# Fitting a minibinder to a PilZ domain-containing protein

The target is a PilZ domain-containing protein from Rhodopseudomonas: MEYAVDDKRRLPRSDIEEPAHVSFGGTSLGCVVRNISADGAAIEVANAAYIPERFRLVMIAGDVRQCRLVWIKQNRIGVAFEG

The starting binder has 85 residues: SEEENAEIVKSLFSNLRKIAEKSGSAEELIEREGKKLREKLGITIDLEDIVRYIPKGDYNMVKAIFKNLFEEKGYSEELFNKVFN

The predicted pose of the binder on its target:
């Protein structure tokens, strides 16, 4: 029996590696969406300190979302979708 | 002018398609085109991202990126249509 509880089966993270772009004021920065819901997302992006409080997120299918910055931790940001 | 801006962007995509089909000195051309976008249109973007998307069929993303950038800079929707239609 073995009861190796290494439950990497909390799968949402390993399935989410979606390229995107943060867009503001004529600047487009490449990023990766790690989590997304109807209300918001968690995004990995270099130089998060340059990202303004409001911006647009352009996603792989061409969808564009208006975003408000909620939190920053290192190279990750949490955003809320507006609209 | 809007015609000049359209020609800059059309020329950029012509060059990016050649790079995506690959050959020699892509880095020089990418840097030159990026500088032109910044200096002439006020647009800042890493064109290596764009070159990577073209062969993978991520064309809708590329169009959305540039539509958004044009809107942010206040360019008319006619510029987008001239480039992508």
């Amino acid at each position: 029996m073995e009861y190796a509880v290494d439950d990497k089966r909390r799968l949402p993270r390993s399935d989410i590696e979606e390229p995107a772009h943060v867009s503001f004021g004529g600047t487009s920065l490449g990023c990766v969406v790690r989590n997304i819901s109807a209300d918001g997302a968690a995004i990995e992006v270099a130089n998060a300190a340059y990202i303004p409080e409001r911006f647009r997120l352009v996603m792989i299918a061409g969808d564009v979302r208006q975003c408000r910055l909620v939190w920053i931790k290192q190279n990750r940001i949490g955003v809320a979708f507006e609209g | 002018s809007e015609e000049e801006n359209a020609e800059i962007v059309k020329s950029l995509f012509s060059n990016l398609r050649k790079i995506a089909e690959k050959s020699g000195s892509a880095e020089e051309l990418i840097e030159r085109e990026g500088k032109k976008l910044r200096e002439k249109l006020g647009i800042t973007i890493d064109l290596e991202d764009i070159v990577r998307y073209i062969p993978k069929g991520d064309y809708n993303m590329v169009k959305a990126i540039f539509k958004n950038l044009f809107e942010e800079k206040g360019y008319s929707e006619e510029l987008f249509n001239k480039v992508f239609n």

The site spans target strands carrying H21, S23, S28, R56 and V58, with loops at G25–G26 and I60–A61. The binder meets it with helix 4, part of helix 3, and a loop whose T44 pairs with the target backbone.

Structures and outcomes alike are computed, with no assay behind any verdict. Each variant is built on and compared with the baseline, the best design so far. Below, residues belong to the binder unless marked as the target's.

## 1. M61F and K73Q

Problem: In helix 4, M61 rests on target A20, M59 and I60, and K73 on target G26. Would you expect M61F with K73Q to push affinity up or down?

Solution: Up, by prediction, and this variant becomes the baseline. F61 also reaches target H21 and V58, while Q73 hydrogen-bonds to the backbone of target G26. Y53 loses its hydrogen bond to target H21. The aromatic ring probably covers this largely nonpolar patch more fully, though either mutation could contribute.

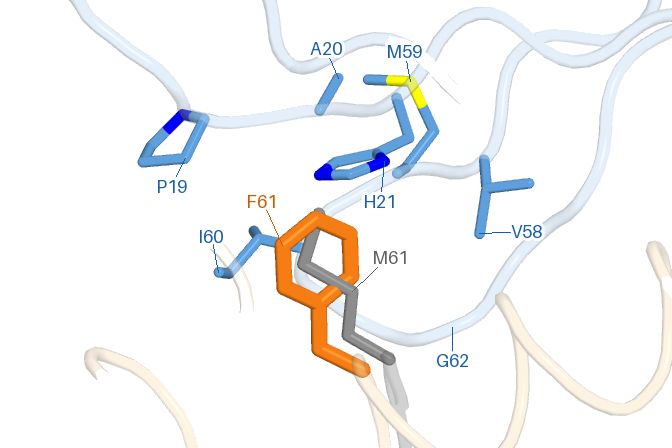
M61F beside target A20, H21 and V58–I60, with the old side chain gray, the new one orange and target residues blue. Only one of the repeated predictions is pictured each time, with dashes for its possible hydrogen bonds; the text goes by what most predictions agree on, which may be fewer bonds.

## 2. I45V and F61L

Problem: Loop residue I45 touches target H21 and S28, and F61 covers target A20, H21 and V58–I60. What happens to affinity with I45V and F61L?

Solution: Predicted affinity falls, so the baseline stays. Both smaller side chains lose target H21, and L61 also loses target A20. Thinner packing seems to outweigh a new backbone hydrogen bond between D46 and target S28.

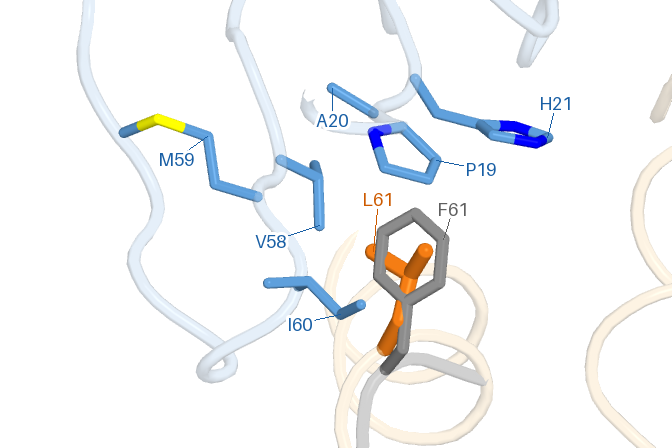
F61L with target P19–H21 and V58–I60.

## 3. I43Q, L69R and Q73N

Problem: Loop residue I43 grazes target G26. In helix 4, L69 lies on target G26–S28 and Q73 bonds to the backbone of target G26. Is I43Q with L69R and Q73N affinity-enhancing, affinity-reducing or neutral?

Solution: Strongly affinity-reducing in the prediction, and the baseline is kept. No reliable bound arrangement emerges. Arginine's long, charged side chain may fit poorly against the target backbone, but the mutations cannot be separated.

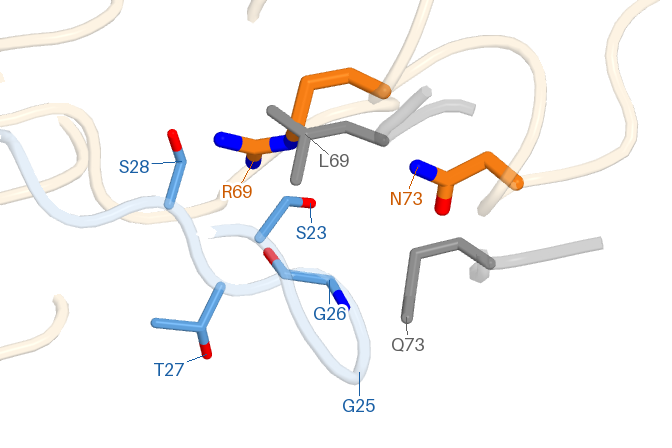
L69R and Q73N near target S23 and G25–S28.

## 4. A64W and E72S

Problem: In helix 4, A64 sits against target G62, while E72 hydrogen-bonds to target S23 and the backbone of target F24–G26. Do A64W and E72S improve complementarity?

Solution: No, modelled binding worsens greatly, and neither is retained. The binder's placement becomes uncertain. Tryptophan may crowd the space alanine occupies, and serine is probably too short to replace glutamate's hydrogen bonds.

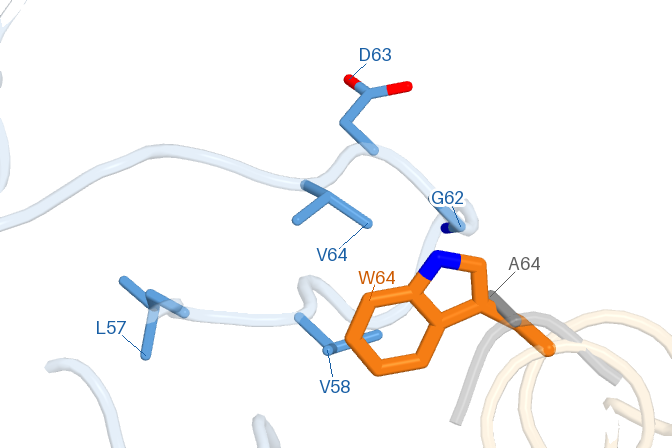
A64W laid onto the baseline's pose, near target V58, G62 and V64.

## 5. I50Q and N68L

Problem: I50 in helix 3 brushes target H21, and N68 in helix 4 hydrogen-bonds to target S23 and R56. Would dropping I50Q with N68L mean missing a better binder?

Solution: No, drop it; predicted binding declines sharply, with no trustworthy complex to inspect. Leucine cannot make asparagine's side-chain hydrogen bonds and may have the wrong shape to compensate. Glutamine at 50 could also disturb the binder's own packing.

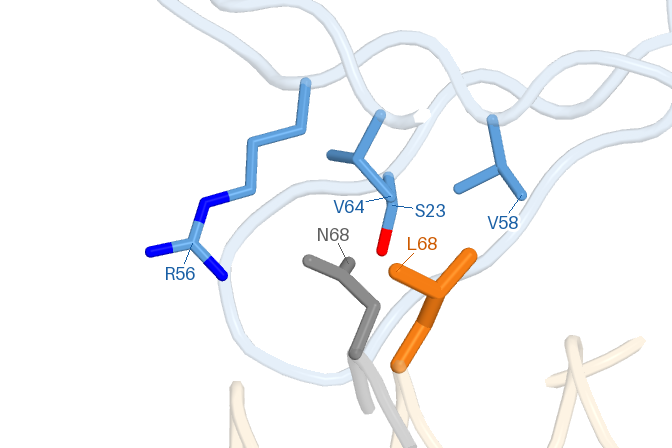
N68L overlaid on the baseline's pose, with target S23, R56, V58 and V64.

## 6. I45K and I50V

Problem: I45 contacts target H21 and S28, and I50 only skims target H21. Which label suits I45K with I50V: beneficial, detrimental or neutral?

Solution: Highly detrimental, as computed, so the baseline stands. The prediction settles on no dependable docking. Placing lysine's charge where isoleucine packs is a plausible cause, although I50V may share the blame.

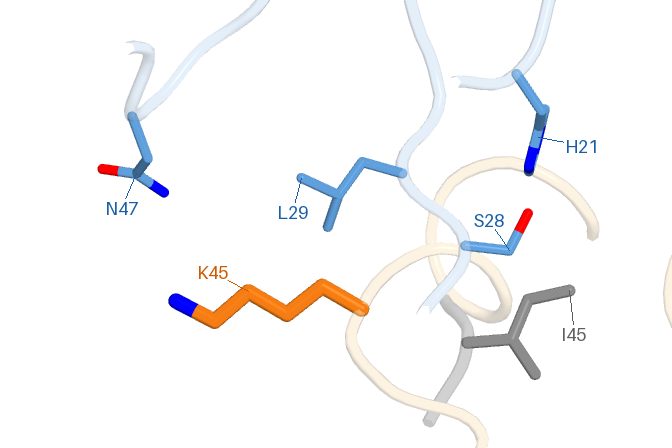
I45K placed on the baseline's pose, beside target H21, S28 and L29.

## 7. I45L and Q73K

Problem: I45 leans on target H21 and S28, and Q73 bonds to the backbone of target G26. In your view, do I45L and Q73K move affinity up or down?

Solution: Neither direction, it seems: predicted binding is about the same, and the baseline remains. L45 makes only faint contact, and K73 touches target G26 without the hydrogen bond. Unless the effects cancel, that bond matters little and position 45 tolerates a similarly sized nonpolar residue.

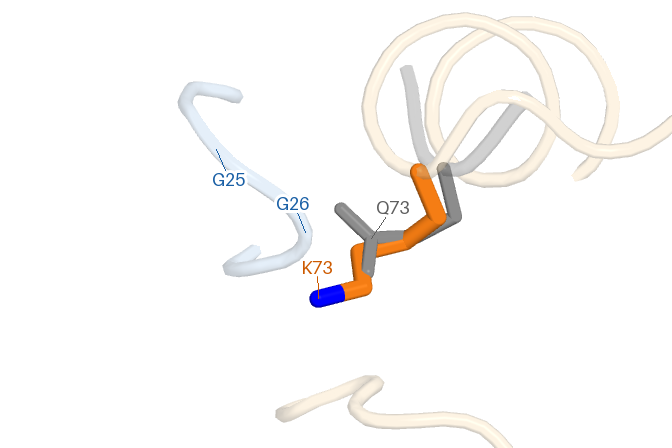
Q73K next to target G25 and G26.

## 8. I45W, D46G and I65V

Problem: I45 meets target H21 and S28, neighboring D46 grazes target S28, and I65 in helix 4 rests on target H21 and V58. How does affinity respond to I45W, D46G and I65V?

Solution: Computed affinity falls steeply, and the variant is discarded. Its bound geometry is too uncertain to show why. Crowding by tryptophan, a floppier loop with glycine and the shorter reach of valine are all candidates.

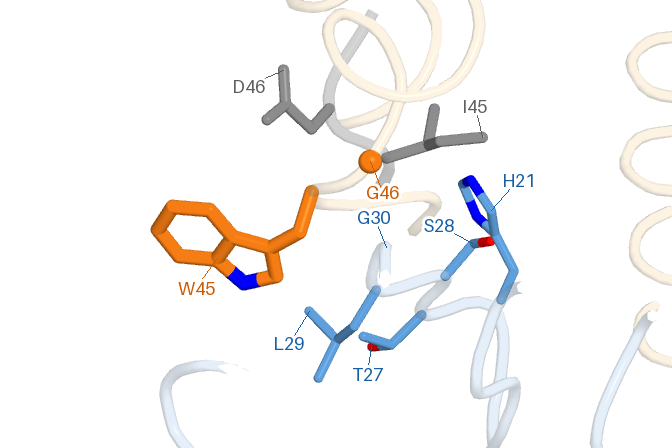
I45W and D46G alongside target H21 and T27–G30.

## 9. F61L and E72D

Problem: F61 spans target A20, H21 and V58–I60, and E72 bonds to target S23 and the backbone of target F24–G26. Would you classify F61L with E72D as affinity-enhancing, affinity-reducing or neutral?

Solution: Predicted to be strongly affinity-reducing, so the baseline holds. L61 again loses target A20 and H21. D72 gains a salt bridge to target R56 but loses the backbone bond to target F24. Reach appears to matter at one or both positions, and added contacts from D49 and Y53 to target H21 do not compensate.

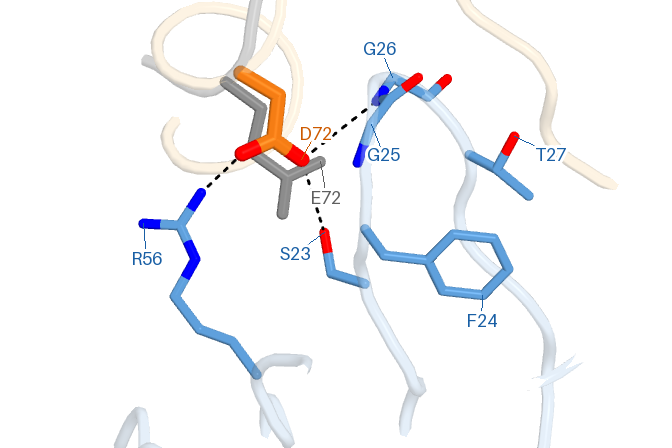
E72D with target S23–T27 and R56.

## 10. N68V and L69I

Problem: N68 hydrogen-bonds to target S23 and R56, and L69 lies along target G26–S28. Do N68V and L69I make the interface more complementary?

Solution: Yes, predicted binding improves, giving a new baseline. V68 nestles against target R56, V58 and V64, and its backbone bonds to target R56. I69 gives up target S28, while D46 gains bonds to the backbone of target S28 and G30. Compact, branched valine plausibly suits the target's paired valines, though its effect is not isolated.

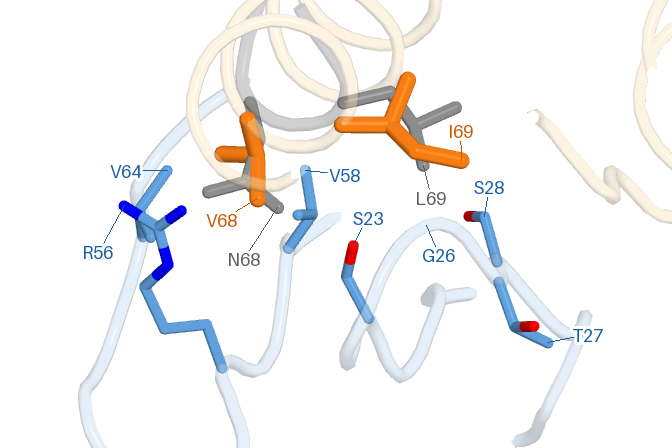
N68V and L69I facing target G26–S28, R56, V58 and V64.

## 11. Y53W, V68M and E72T

Problem: Y53 in helix 3 touches target P19 and I60, and V68 touches target R56, V58 and V64. E72 bonds to target S23–G26 and now pairs with target R56. Would dropping Y53W with V68M and E72T mean missing a better binder?

Solution: No, drop it; expected binding is far weaker. W53 keeps the same partners, but M68 loses target V58 and the backbone bond, and T72 merely touches target G25. Losing glutamate's polar network is probably a major cost.

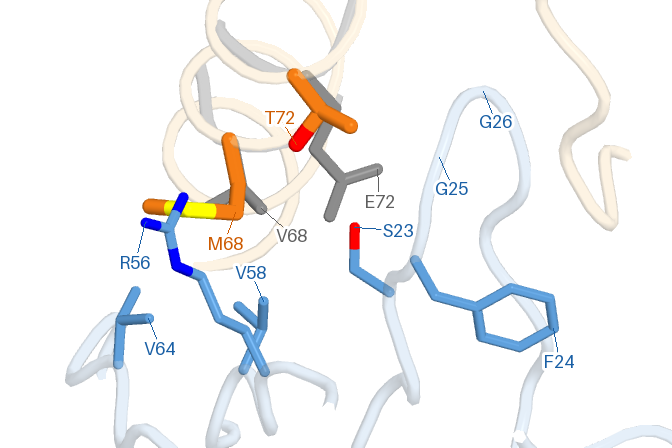
E72T and V68M near target S23–G26, R56, V58 and V64.

## 12. S23G, D58E and I69V

Problem: In the binder's loops, S23 makes no steady target contact and D58 brushes target I60. I69 rests on target G26 and T27. Is S23G with D58E and I69V beneficial, detrimental or neutral?

Solution: Beneficial, by prediction, and all three enter the baseline. E58 now lies against target I60, V69 keeps only target G26, and E72 adds packing against target G25. Q73 loses its hydrogen bond, and D49 and I50 lose some packing. The longer reach of E58 may help, but the contacts do not clearly explain the gain.

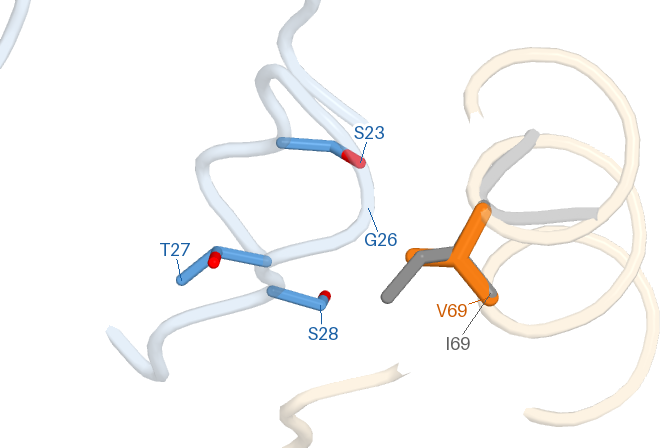
I69V beside target S23 and G26–S28.

## 13. I43D, F61I and E72L

Problem: I43 skims target G26, F61 covers target P19–H21 and V58–I60, and E72 engages target S23–G26 and R56. Do you think I43D, F61I and E72L push affinity up or down?

Solution: Far down in the prediction, leaving the baseline unchanged. No convincing bound structure appears. Leucine's side chain cannot supply glutamate's hydrogen bonds or charge, and isoleucine probably covers less surface than phenylalanine.

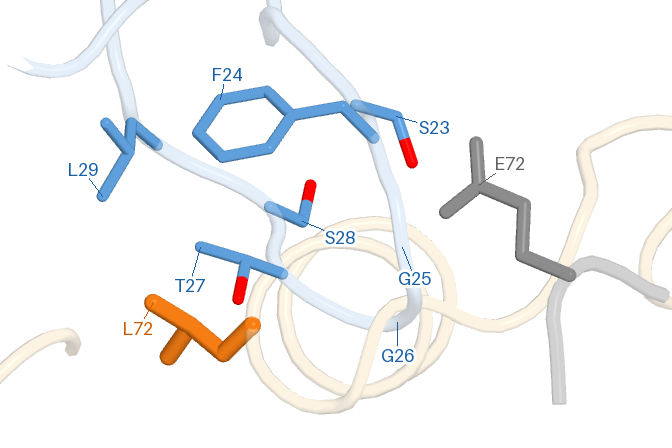
E72L superimposed on the baseline's pose, with target S23–L29.

## 14. D46E and V68A

Problem: D46 pairs backbone to backbone with target S28, and V68 contacts target R56, V58 and V64. What do D46E and V68A do to affinity?

Solution: Modelled affinity drops sharply, and neither is kept. The binder cannot be placed with confidence. Alanine likely leaves valine's space underfilled, although D46E could also unsettle the loop.

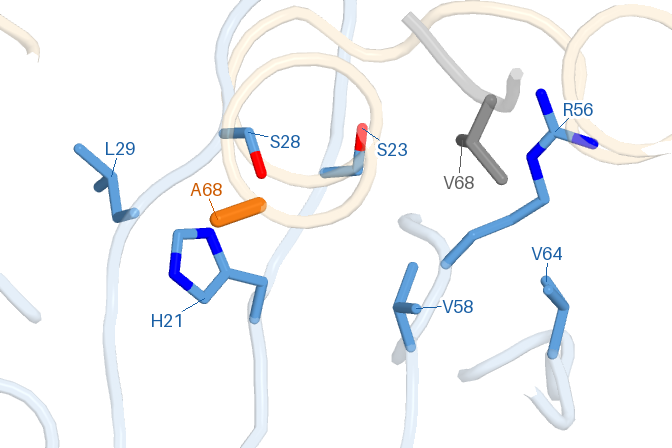
V68A laid onto the baseline's pose, near target R56, V58 and V64.

## 15. D49Y, V69G and E72Q

Problem: D49 in helix 3 hydrogen-bonds to target H21, V69 touches target G26, and E72 engages target S23–G26 and R56. Is D49Y with V69G and E72Q affinity-enhancing, affinity-reducing or neutral?

Solution: Strongly affinity-reducing, as computed, so the baseline stays. Y49 trades its hydrogen bond for one to the backbone of target C31 and lies against target P19, H21 and G30. G69 scarcely reaches the target. Q72 keeps the hydrogen bonds but loses the salt bridge to target R56, and V68 loses its bond to that arginine. Lost charge and a glycine-weakened helix are plausible causes.

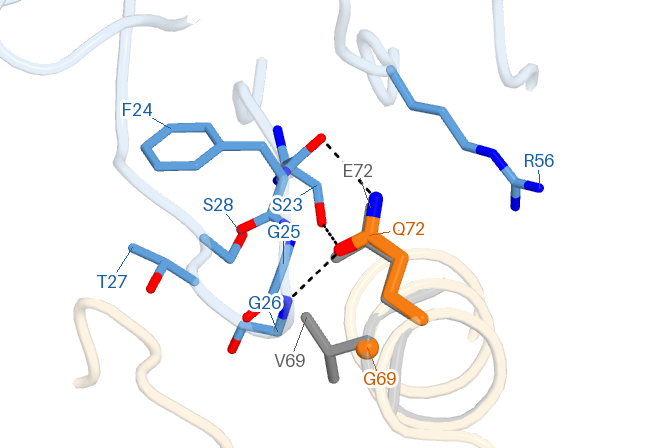
E72Q and V69G with target S23–S28 and R56.

## 16. D49E, A64V and E71Q

Problem: D49 bonds to target H21, A64 touches target G62, and E71 in helix 4 forms a salt bridge with target R56. Do D49E, A64V and E71Q improve complementarity?

Solution: No, predicted binding is essentially unchanged, and the baseline is kept. E49 preserves its bond, the binder's V64 adds target V58, and Q71 hydrogen-bonds to target R56. Y53 shifts from target P19 and I60 to target H21, Q73 regains its bond and D46 loses its own. These gains and losses may balance.

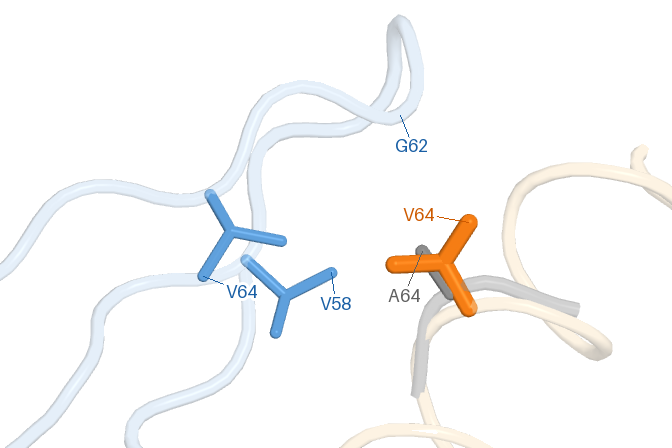
The binder's A64V beside target V58, G62 and V64.

## What this target wants

The best design is variant 12, predicted to bind far better than the start. It carries S23G, D58E, M61F, N68V, L69V and K73Q: SEEENAEIVKSLFSNLRKIAEKGGSAEELIEREGKKLREKLGITIDLEDIVRYIPKGEYNFVKAIFKVVFEEQGYSEELFNKVFN

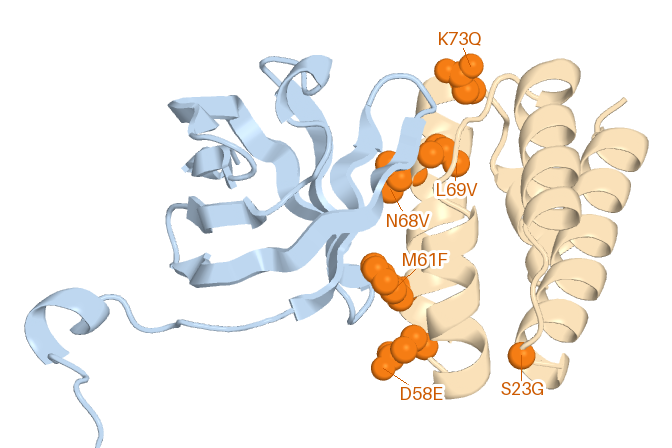
The final complex, with the target pale blue, the binder pale orange and side chains that differ from the start as orange spheres.

Because mutations always come in groups here, each positional preference is an inference. The predictions favor an interface carried by helix 4: aromatic F61 across target P19–H21 and V58–I60, compact V68 against target R56, V58 and V64, and nonpolar I65 between them. E72 supplies both the length to bond along target S23–G26 and the charge to pair with target R56.

Around this core, they favor backbone pairing through T44 and D46, isoleucine or leucine at 45, an acidic partner for target H21 at 49, and modest aliphatic side chains at 64 and 69. Positions 71 and 73 appear more forgiving.

They disfavor replacing E72, even with aspartate or glutamine, shrinking F61, or using alanine, leucine or methionine at 68. Tryptophan at 45 or 64, positive charge at 45 or 69, and glycine at 46 or 69 also accompany large predicted losses.